# An antibody Fv against a bacterial transposon-transfer assisting protein

## The starting interface

The starting design was an antibody Fv that sat across a largely helical face of a bacterial transposon-transfer assisting protein. All structures and effects on binding described here were computed rather than measured.

Target: MNTFTNDEINLMCIYTTGTKDGLTDALTAMREYLEPEETELRDLTDSVLEKLEALSDEDFAKLELFPDFDE

Starting design: VH: QVQLVQSGAEVKKPGASVKVSCKASGYTFTRYYIHWVRQAPGQGLEWMGYIYTGDGDTKYAQNFQDRVTMTRDTSISTAYMELSRLRSDDTAVYYCARETRYLPMSQINYWGQGTTVTVSS VL: DIVMSQSPSSLSASVGDRVTITCKSSQSINYGGRKPAQLAWYQQKPGKSPKLLIYWVVFRASGVPDRFSGSGSGTDFTLTISSLQPEDFATYYCQQLYSGYTFGQGTKLEIK

Co-folded model of the target and the binder:
């Protein structure tokens, strides 16, 4: 629960506004546009949302979001 | 579920116009962008433009600005692309595709089956 | 307009090979800050519509096998197929969605 995968970090980098609540709101809004067959992006989004809910605002502020686009 | 079904093949003479239809189903038609992309025989994909089906706002590629018109009819969930003053090098397969805007990013993730337009004397 | 240049234009390879296709934009297509570029990869087989493989540089579209991966930033982007399968012989296109939605010219992947 304390560890985000590379894909989760990349998704958070796309949607972060600087706060946990801002990121949660952005991801929730994006999720509304997913079709039933877009299961991979939905599951990824839901995994991030679940991990964010378990994370305090203080611990969120300590995250260093560095996307991994190499490889 | 998301489905884009295009009109049938067309044969036209130089100087004519063609209007290709793209009927959408399985989603709220007026909330998405429809792009048009063509592919000449043996060639790559060429972006022609898009329409936002909610208000009809369009953007065209520079190469097509003078000859293309994109419209839609929301009552039948159908987008249209009309290309005028046809030349033989307009012979191509024409595709419609739906763009989903997952702001701030987007995908073009659903494609029609394509419509072959042949322009010959 | 942003020009997308693919390399190579064609490629012959064997089943099981690792294949790399590159796509270069005429200007940076990063979408500000630390966000991935709006860069997609498509697969197209003869007589078929393009199929989205990779979006936002690195994300696999639904149902795309793990052997497909994407990378890159700025102007230089790569599609990698880690172990070619018979069904992977097709033409591959990159597309930028940052400004003007332009495609690369395509890379035809053929059986050796």
């Amino acid at each position: 629960m304390n560890t985000f995968t590379n894909d989760e970090i990349n998704l958070m980098c796309i949607y972060t506004t600087g706060t946990k609540d801002g990121l949660t709101d952005a991801l929730t809004a994006m999720r509304e546009y997913l079709e039933p067959e877009e299961t991979e992006l939905r599951d990824l989004t839901d995994s991030v949302l679940e991990k964010l809910e378990a994370l305090s605002d203080e611990d969120f502020a300590k995250l260093e979001l560095f996307p991994d686009f190499d490889e | 579920q998301v489905q884009l079904v295009q009109s049938g093949a067309e044969v036209k003479k130089p100087g004519a116009s063609v209007k290709v239809s793209c009927k959408a189903s399985g989603y709220t038609f007026t909330r998405y962008y429809i792009h048009w992309v063509r592919q000449a025989p043996g060639q790559g994909l060429e972006w022609m433009g898009y329409i936002y089906t909610g208000d009809g706002d369009t953007k065209y590629a520079q190469n097509f600005q003078d000859r293309v018109t994109m419209t839609r009819d929301t009552s039948i969930s159908t987008a249209y692309m009309e290309l005028s003053r046809l030349r033989s090098d307009d012979t191509a397969v024409y595709y419609c595709a739906r763009e989903t805007r997952y702001l701030p990013m987007s995908q073009i993730n659903y494609w029609g089956q394509g419509t072959t337009v042949t322009v010959s004397s | 307009d942003i020009v997308m240049s693919q390399s190579p234009s064609s490629l012959s390879a064997s089943v099981g090979d690792r294949v790399t296709i590159t796509c270069k934009s005429s200007q940076s297509i990063n979408y500000g800050g630390r966000k991935p570029a709006q860069l997609a990869w498509y697969q197209q087989k003869p007589g078929k519509s393009p199929k989205l493989l990779i979006y936002w540089v690195v994300f696999r579209a639904s149902g795309v096998p793990d052997r497909f991966s994407g990378s890159g930033s700025g102007t230089d982007f790569t599609l990698t197929i880690s172990s070619l399968q018979p069904e992977d012989f097709a033409t591959y296109y990159c597309q930028q969605l940052y400004s003007g939605y332009t495609f690369g010219q395509g890379t035809k992947l053929e059986i050796k």

Numbering is sequential along each chain. Binder residues are marked VH or VL, and unmarked residues belong to the target.

CDR-H3 laid VH Y102 against M30, Y33 and L34, while VH R98, VH N109 and VH Y110 met the acidic stretch of E35, E37 and E38. Both chains gathered around I14, including VL P36 from CDR-L1 and VL F59 from CDR-L2. Each step was made from, and compared with, the best design so far, called the reference.

## CDR-L1 between I14 and F69

The short version for VL P36F: likely no change in binding. The proline had rested on I14 and F69, and the phenylalanine extended this to C13 and P67. However, VL K35 lost its hydrogen bond to the I14 backbone and VH R31 stopped leaning on Y33, so gains and losses may have cancelled. The change was not kept.

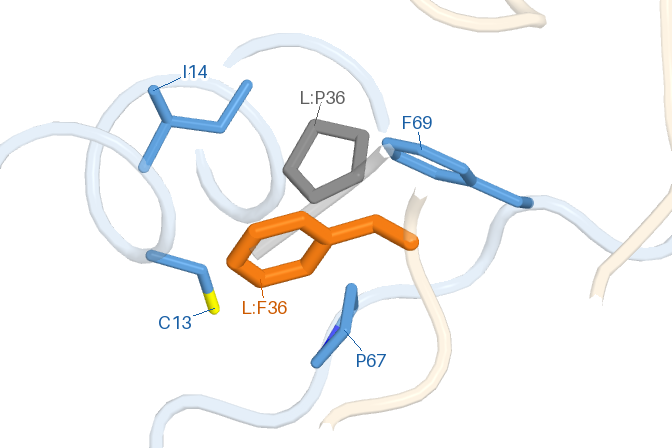
VL P36F beside C13, I14, P67 and F69, with the old side chain gray, the new one orange and target residues blue. Only one of the repeated predictions is pictured each time, with dashes for its possible hydrogen bonds; the description keeps to bonds found in a majority of the models.

Variant VH N109F/VL P36S roughly matched the reference in predicted affinity. Phenylalanine could not replace the asparagine's hydrogen bond to E38, and the serine touched P67 and F69 but left I14. VL R34 gained a hydrogen bond to the C13 backbone, while some VH contacts with Y33 and E35 disappeared. The starting design remained the reference.

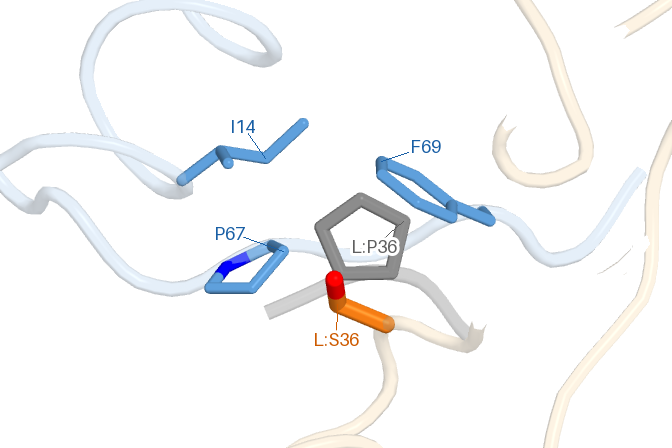
VL P36S with target I14, P67 and F69.

## CDR-L2 along the helices

On this prediction, VL V58A/F59E would make binding weaker. The valine had touched F69, and the phenylalanine had covered N10, L11, I14 and L44. The variant could not be placed reliably, so its contacts are unknown, although a charge would plausibly suit that mostly nonpolar patch poorly. Both changes were dropped.

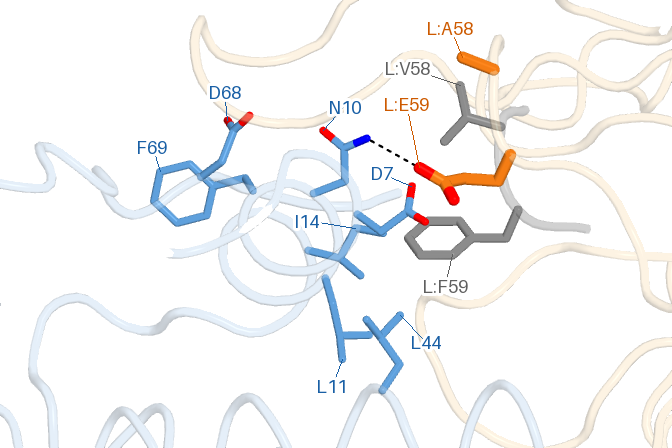
VL V58A/F59E with target N10, L11, I14, L44 and F69.

For VL R34M/F59Y, the short version was likely worse binding. The arginine had lain against F66 and P67, and the tyrosine added a hydroxyl to the ring facing L11 and I14. No dependable binding geometry emerged, and either change could have been responsible. Neither was kept.

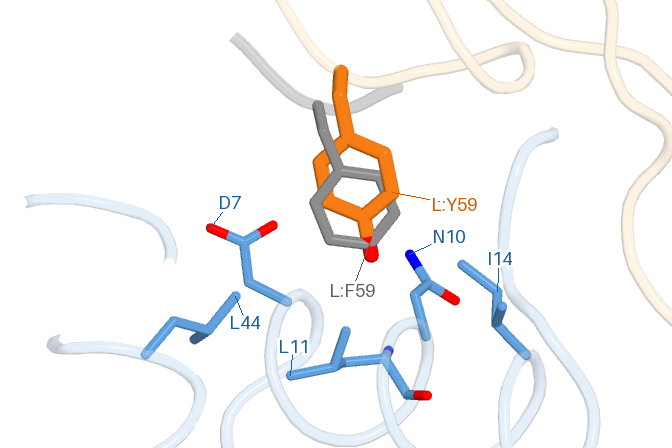
VL F59Y with target D7, N10, L11, I14 and L44.

Variant VL S62Q increased predicted affinity over the reference. Serine had hydrogen-bonded to E40 and the E37 backbone. Glutamine bonded to the backbones of E37, T39 and E40 and to the T39 side chain, while lying along E37, E38 and E40. Its longer reach and its amide, which both donates and accepts hydrogen bonds, probably suited this polar stretch. This became the reference.

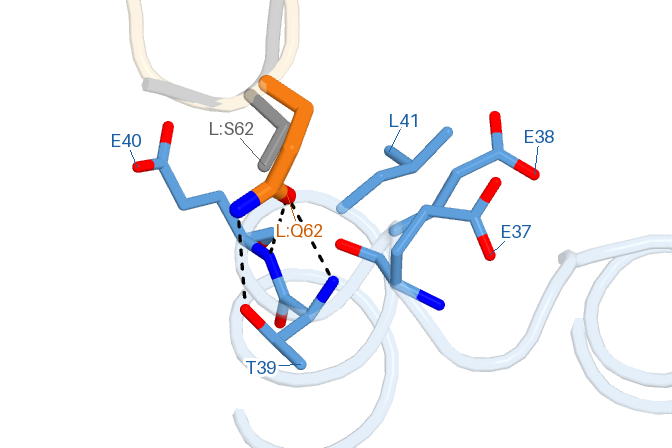
VL S62Q alongside target E37 through L41.

## The VL side chains around I14

On this prediction, VL P36I would make binding stronger. Isoleucine kept the proline's contact with I14 but gave up F69. Nearby, VL R34 gained a hydrogen bond to the C13 backbone as VL K35 lost its bond to I14. A branched aliphatic side chain may simply have fitted I14 better, despite touching less of the target. The change was carried forward.

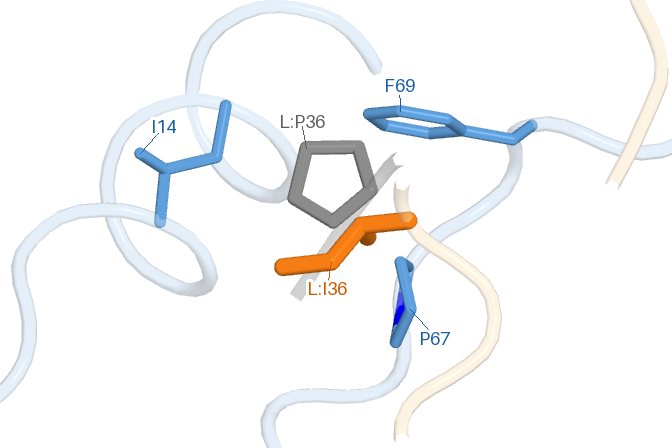
VL P36I with target I14, P67 and F69.

The short version for VL F59H: likely much worse binding. Where phenylalanine had spanned N10, L11, I14 and L44, histidine left the complex without a trustworthy arrangement. Because this change came alone, it isolates the position, and suggests that a smaller, more polar ring covers this hydrophobic patch badly. Phenylalanine stayed.

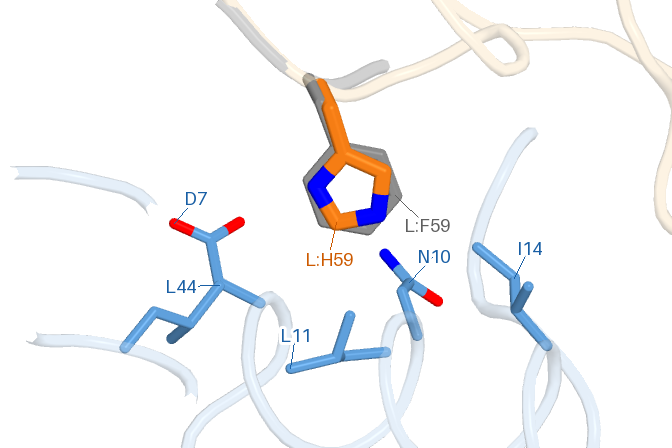
VL F59H with target D7, N10, L11, I14 and L44.

Variant VL I36Y lowered predicted affinity relative to the reference. Tyrosine touched C13 and gave up the isoleucine's contact with I14. Phenylalanine had earlier reached I14 without benefit, so shape probably mattered more here than bulk. Isoleucine was retained.

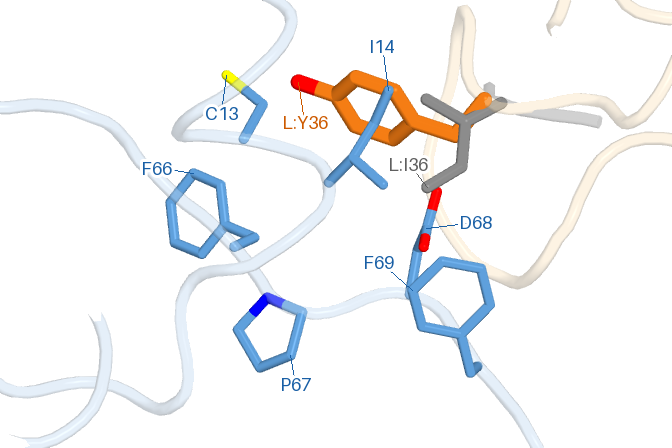
VL I36Y near target C13, I14 and F66 through F69.

## CDR-H3 and the surface from I14 to L41

On this prediction, VH M105V/VL Q62V would make binding far weaker. Shortening the methionine preserved contact with I14 and Y15 but lost L11. In VL, valine still touched E37 and E38 but made none of the glutamine's hydrogen bonds, and the VL G63 backbone lost its bond to E40. A new hydrogen bond from VH Q107 to E38 evidently did not compensate. The loss cannot be divided between the changes, and both were discarded.

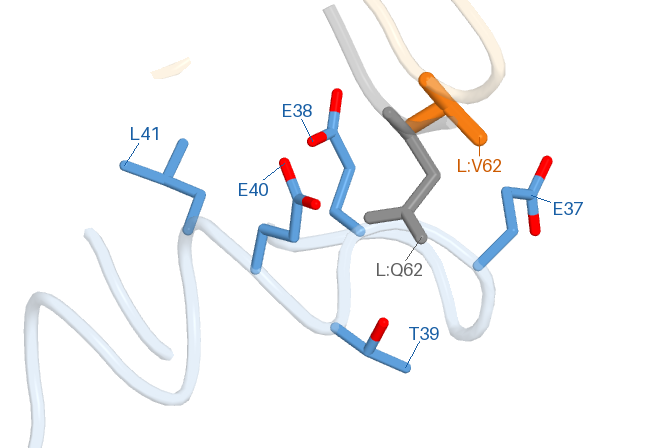
VL Q62V alongside target E37 through L41.

In short, VH R101L likely worsened binding. The arginine had only grazed Y33, and leucine found no lasting contact. Elsewhere, VH V2 left E35 and VH Q107 bonded to E38. These contacts explain little, though removing a positive charge near an acidic target may have been costly. Arginine stayed.

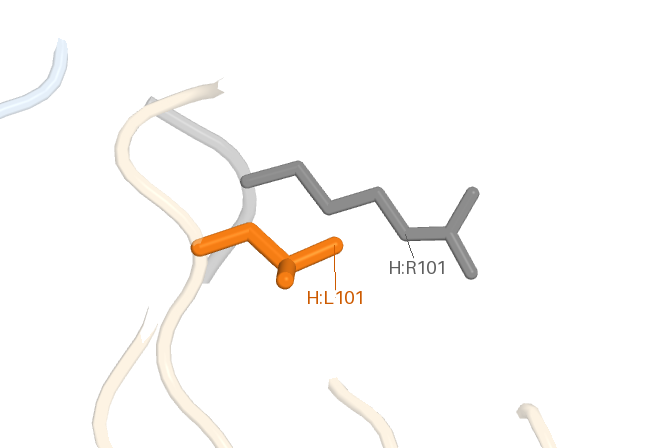
VH R101L, with no target residue close enough to be drawn.

Variant VL Y55D decreased predicted affinity. This framework tyrosine had just brushed L41, whereas aspartate made no stable contact. VL F59 traded N10 for L41, VL Q62 stopped resting on E37, and VL R60 gained a salt bridge to D7. A short, negative side chain was plausibly a poor neighbour for a leucine flanked by glutamates. The reference stood.

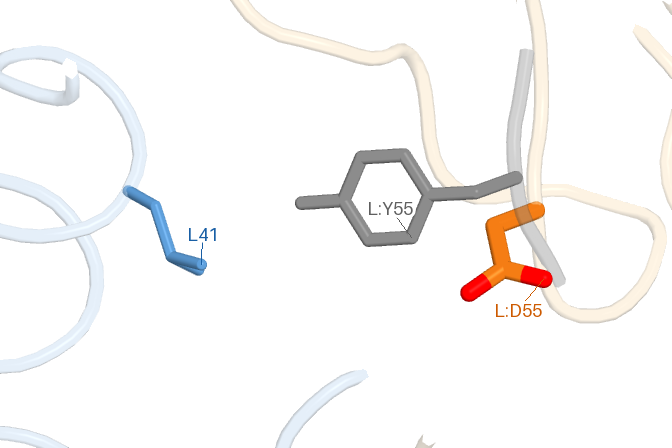
VL Y55D with target L41.

On this prediction, VL K35R/F59Y would make binding far weaker. The lysine had only skimmed P67 and F69, while the phenylalanine had still covered the patch around L11 and I14. No reliable placement emerged. Every variant replacing VL F59 had shared that result, which casts suspicion on the tyrosine, although it was never tested alone. The pair was dropped.

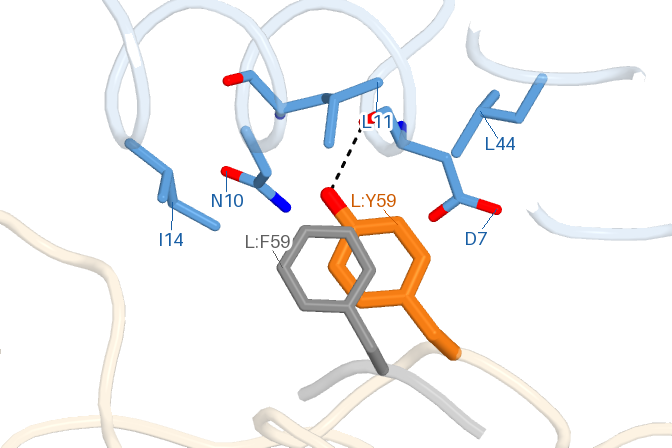
VL F59Y facing target D7, N10, L11, I14 and L44.

The short version for VH Q107K/VL Y55W: likely better binding. Both old side chains had been at the edge of contact. Now lysine formed a salt bridge with E38, and the larger tryptophan ring settled against L41. VL R34 also gained a hydrogen bond to the I14 backbone, though VL Q62 lost its bond to E37 and VH V2 left E35. Charge pairing, hydrophobic contact or both may explain the gain, and the pair entered the reference together.

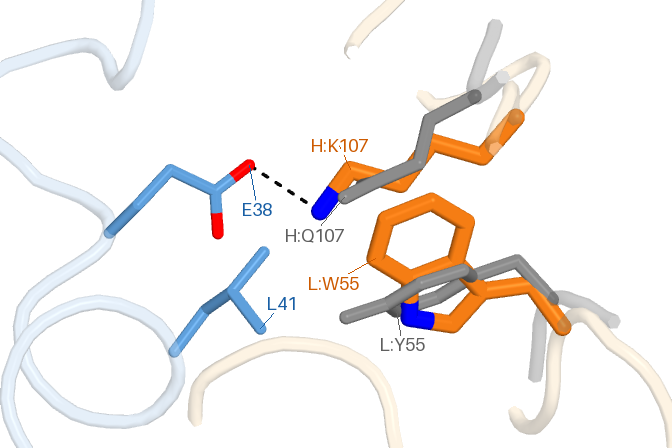
VH Q107K/VL Y55W with target E38 and L41.

## The rim at E35, E40 and F69

Variant VH Y32Q/VL Q62S came out about level with the reference in predicted affinity. The CDR-H1 tyrosine's hydrogen bond to E35 faded to a marginal contact. Serine gave up the bonds to T39 and E40, and VL G63 also lost its bond to E40. The contacts do not explain why this cost so little, but the earlier benefit of VL Q62 may depend on its context. The reference was unchanged.

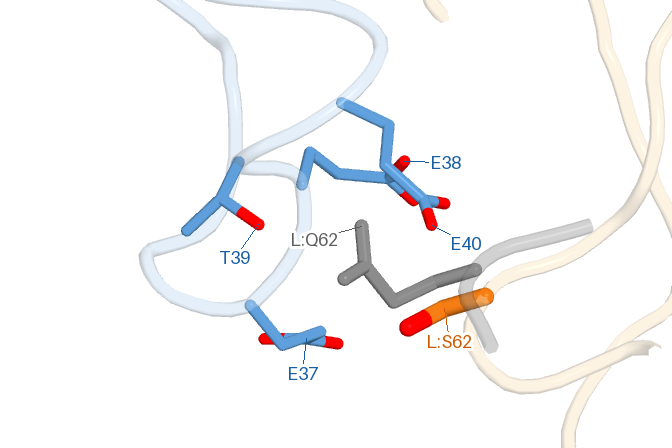
VL Q62S alongside target E37, E38, T39 and E40.

On this prediction, VH Y32H/VL K35R would make binding stronger. Histidine only brushed E35, where tyrosine had hydrogen-bonded. The lysine had hovered near D68, whereas arginine lay against F69, perhaps because its flat guanidinium group suits an aromatic neighbour. Neither change can be credited alone, and both were carried forward. The tolerance of arginine here also points further toward VL F59Y as the problem in their earlier pairing.

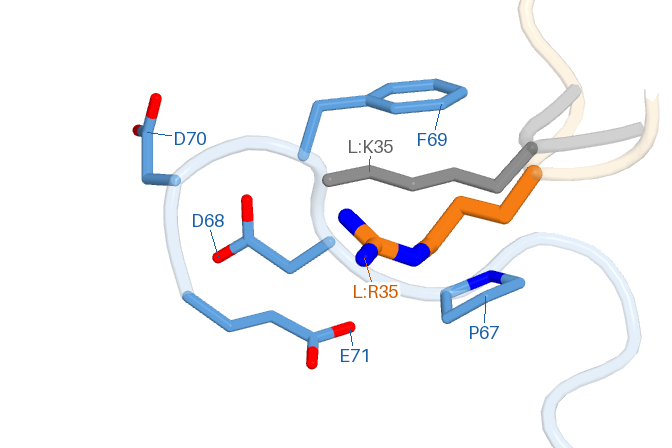
VL K35R beside target P67 through E71.

For VH T100Y, the short version was likely worse binding. Threonine had scarcely reached E35 and E38, while tyrosine pressed against Y33 and E35 and hydrogen-bonded to the Y33 backbone. But VH Y102 lost its bond to the E35 backbone and its contact with L41, so the new ring may have disturbed a more valuable neighbour. Threonine stayed.

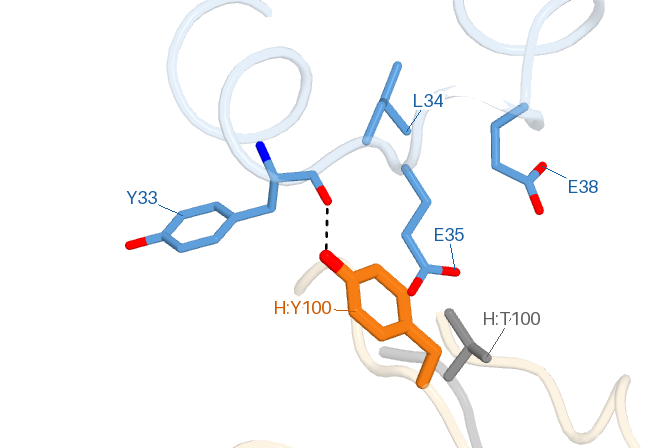
VH T100Y with target Y33, L34, E35 and E38.

## The whole interface

The best design combined VH Y32H/Q107K with VL K35R/P36I/Y55W/S62Q. It was predicted to bind far better than the start, and its interface was modelled with confidence.

Final design: VH: QVQLVQSGAEVKKPGASVKVSCKASGYTFTRHYIHWVRQAPGQGLEWMGYIYTGDGDTKYAQNFQDRVTMTRDTSISTAYMELSRLRSDDTAVYYCARETRYLPMSKINYWGQGTTVTVSS VL: DIVMSQSPSSLSASVGDRVTITCKSSQSINYGGRRIAQLAWYQQKPGKSPKLLIWWVVFRAQGVPDRFSGSGSGTDFTLTISSLQPEDFATYYCQQLYSGYTFGQGTKLEIK

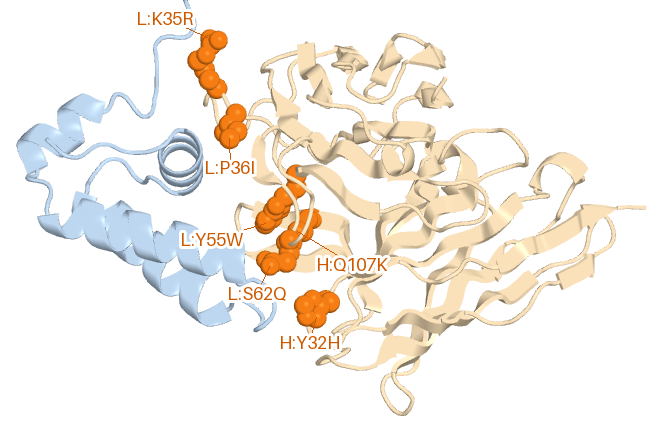
The final complex, with the target pale blue, the binder pale orange and side chains that differ from the start as orange spheres.

The predictions favor a nonpolar core around L11, I14 and Y15. The clearest requirement is VL F59, accompanied by the branched VL I36 and by VL W56, VH P104 and VH M105. VH Y102 spans M30, Y33, L34 and L41, although its importance, like that of VL W56 and VH P104, is inferred without a direct test.

Around that core, they favor positive charges and hydrogen-bond donors facing the glutamates: VH R98 at E35, VH K107 at E38, VH Y110 at E37 and, less consistently, VL Q62 along T39 and E40. VL R34 supplies hydrogen bonds to the backbone around I14. VL W55 on L41 and VL R35 on F69 add broad, flat contacts, but like VH K107 and VH H32, they were favored only as members of pairs.

The predictions argue against replacing VL F59 with anything more polar, exchanging VL I36 for an aromatic ring, placing an acid near L41, removing the charge of VH R101, or adding bulk that gains contacts at the expense of VH Y102.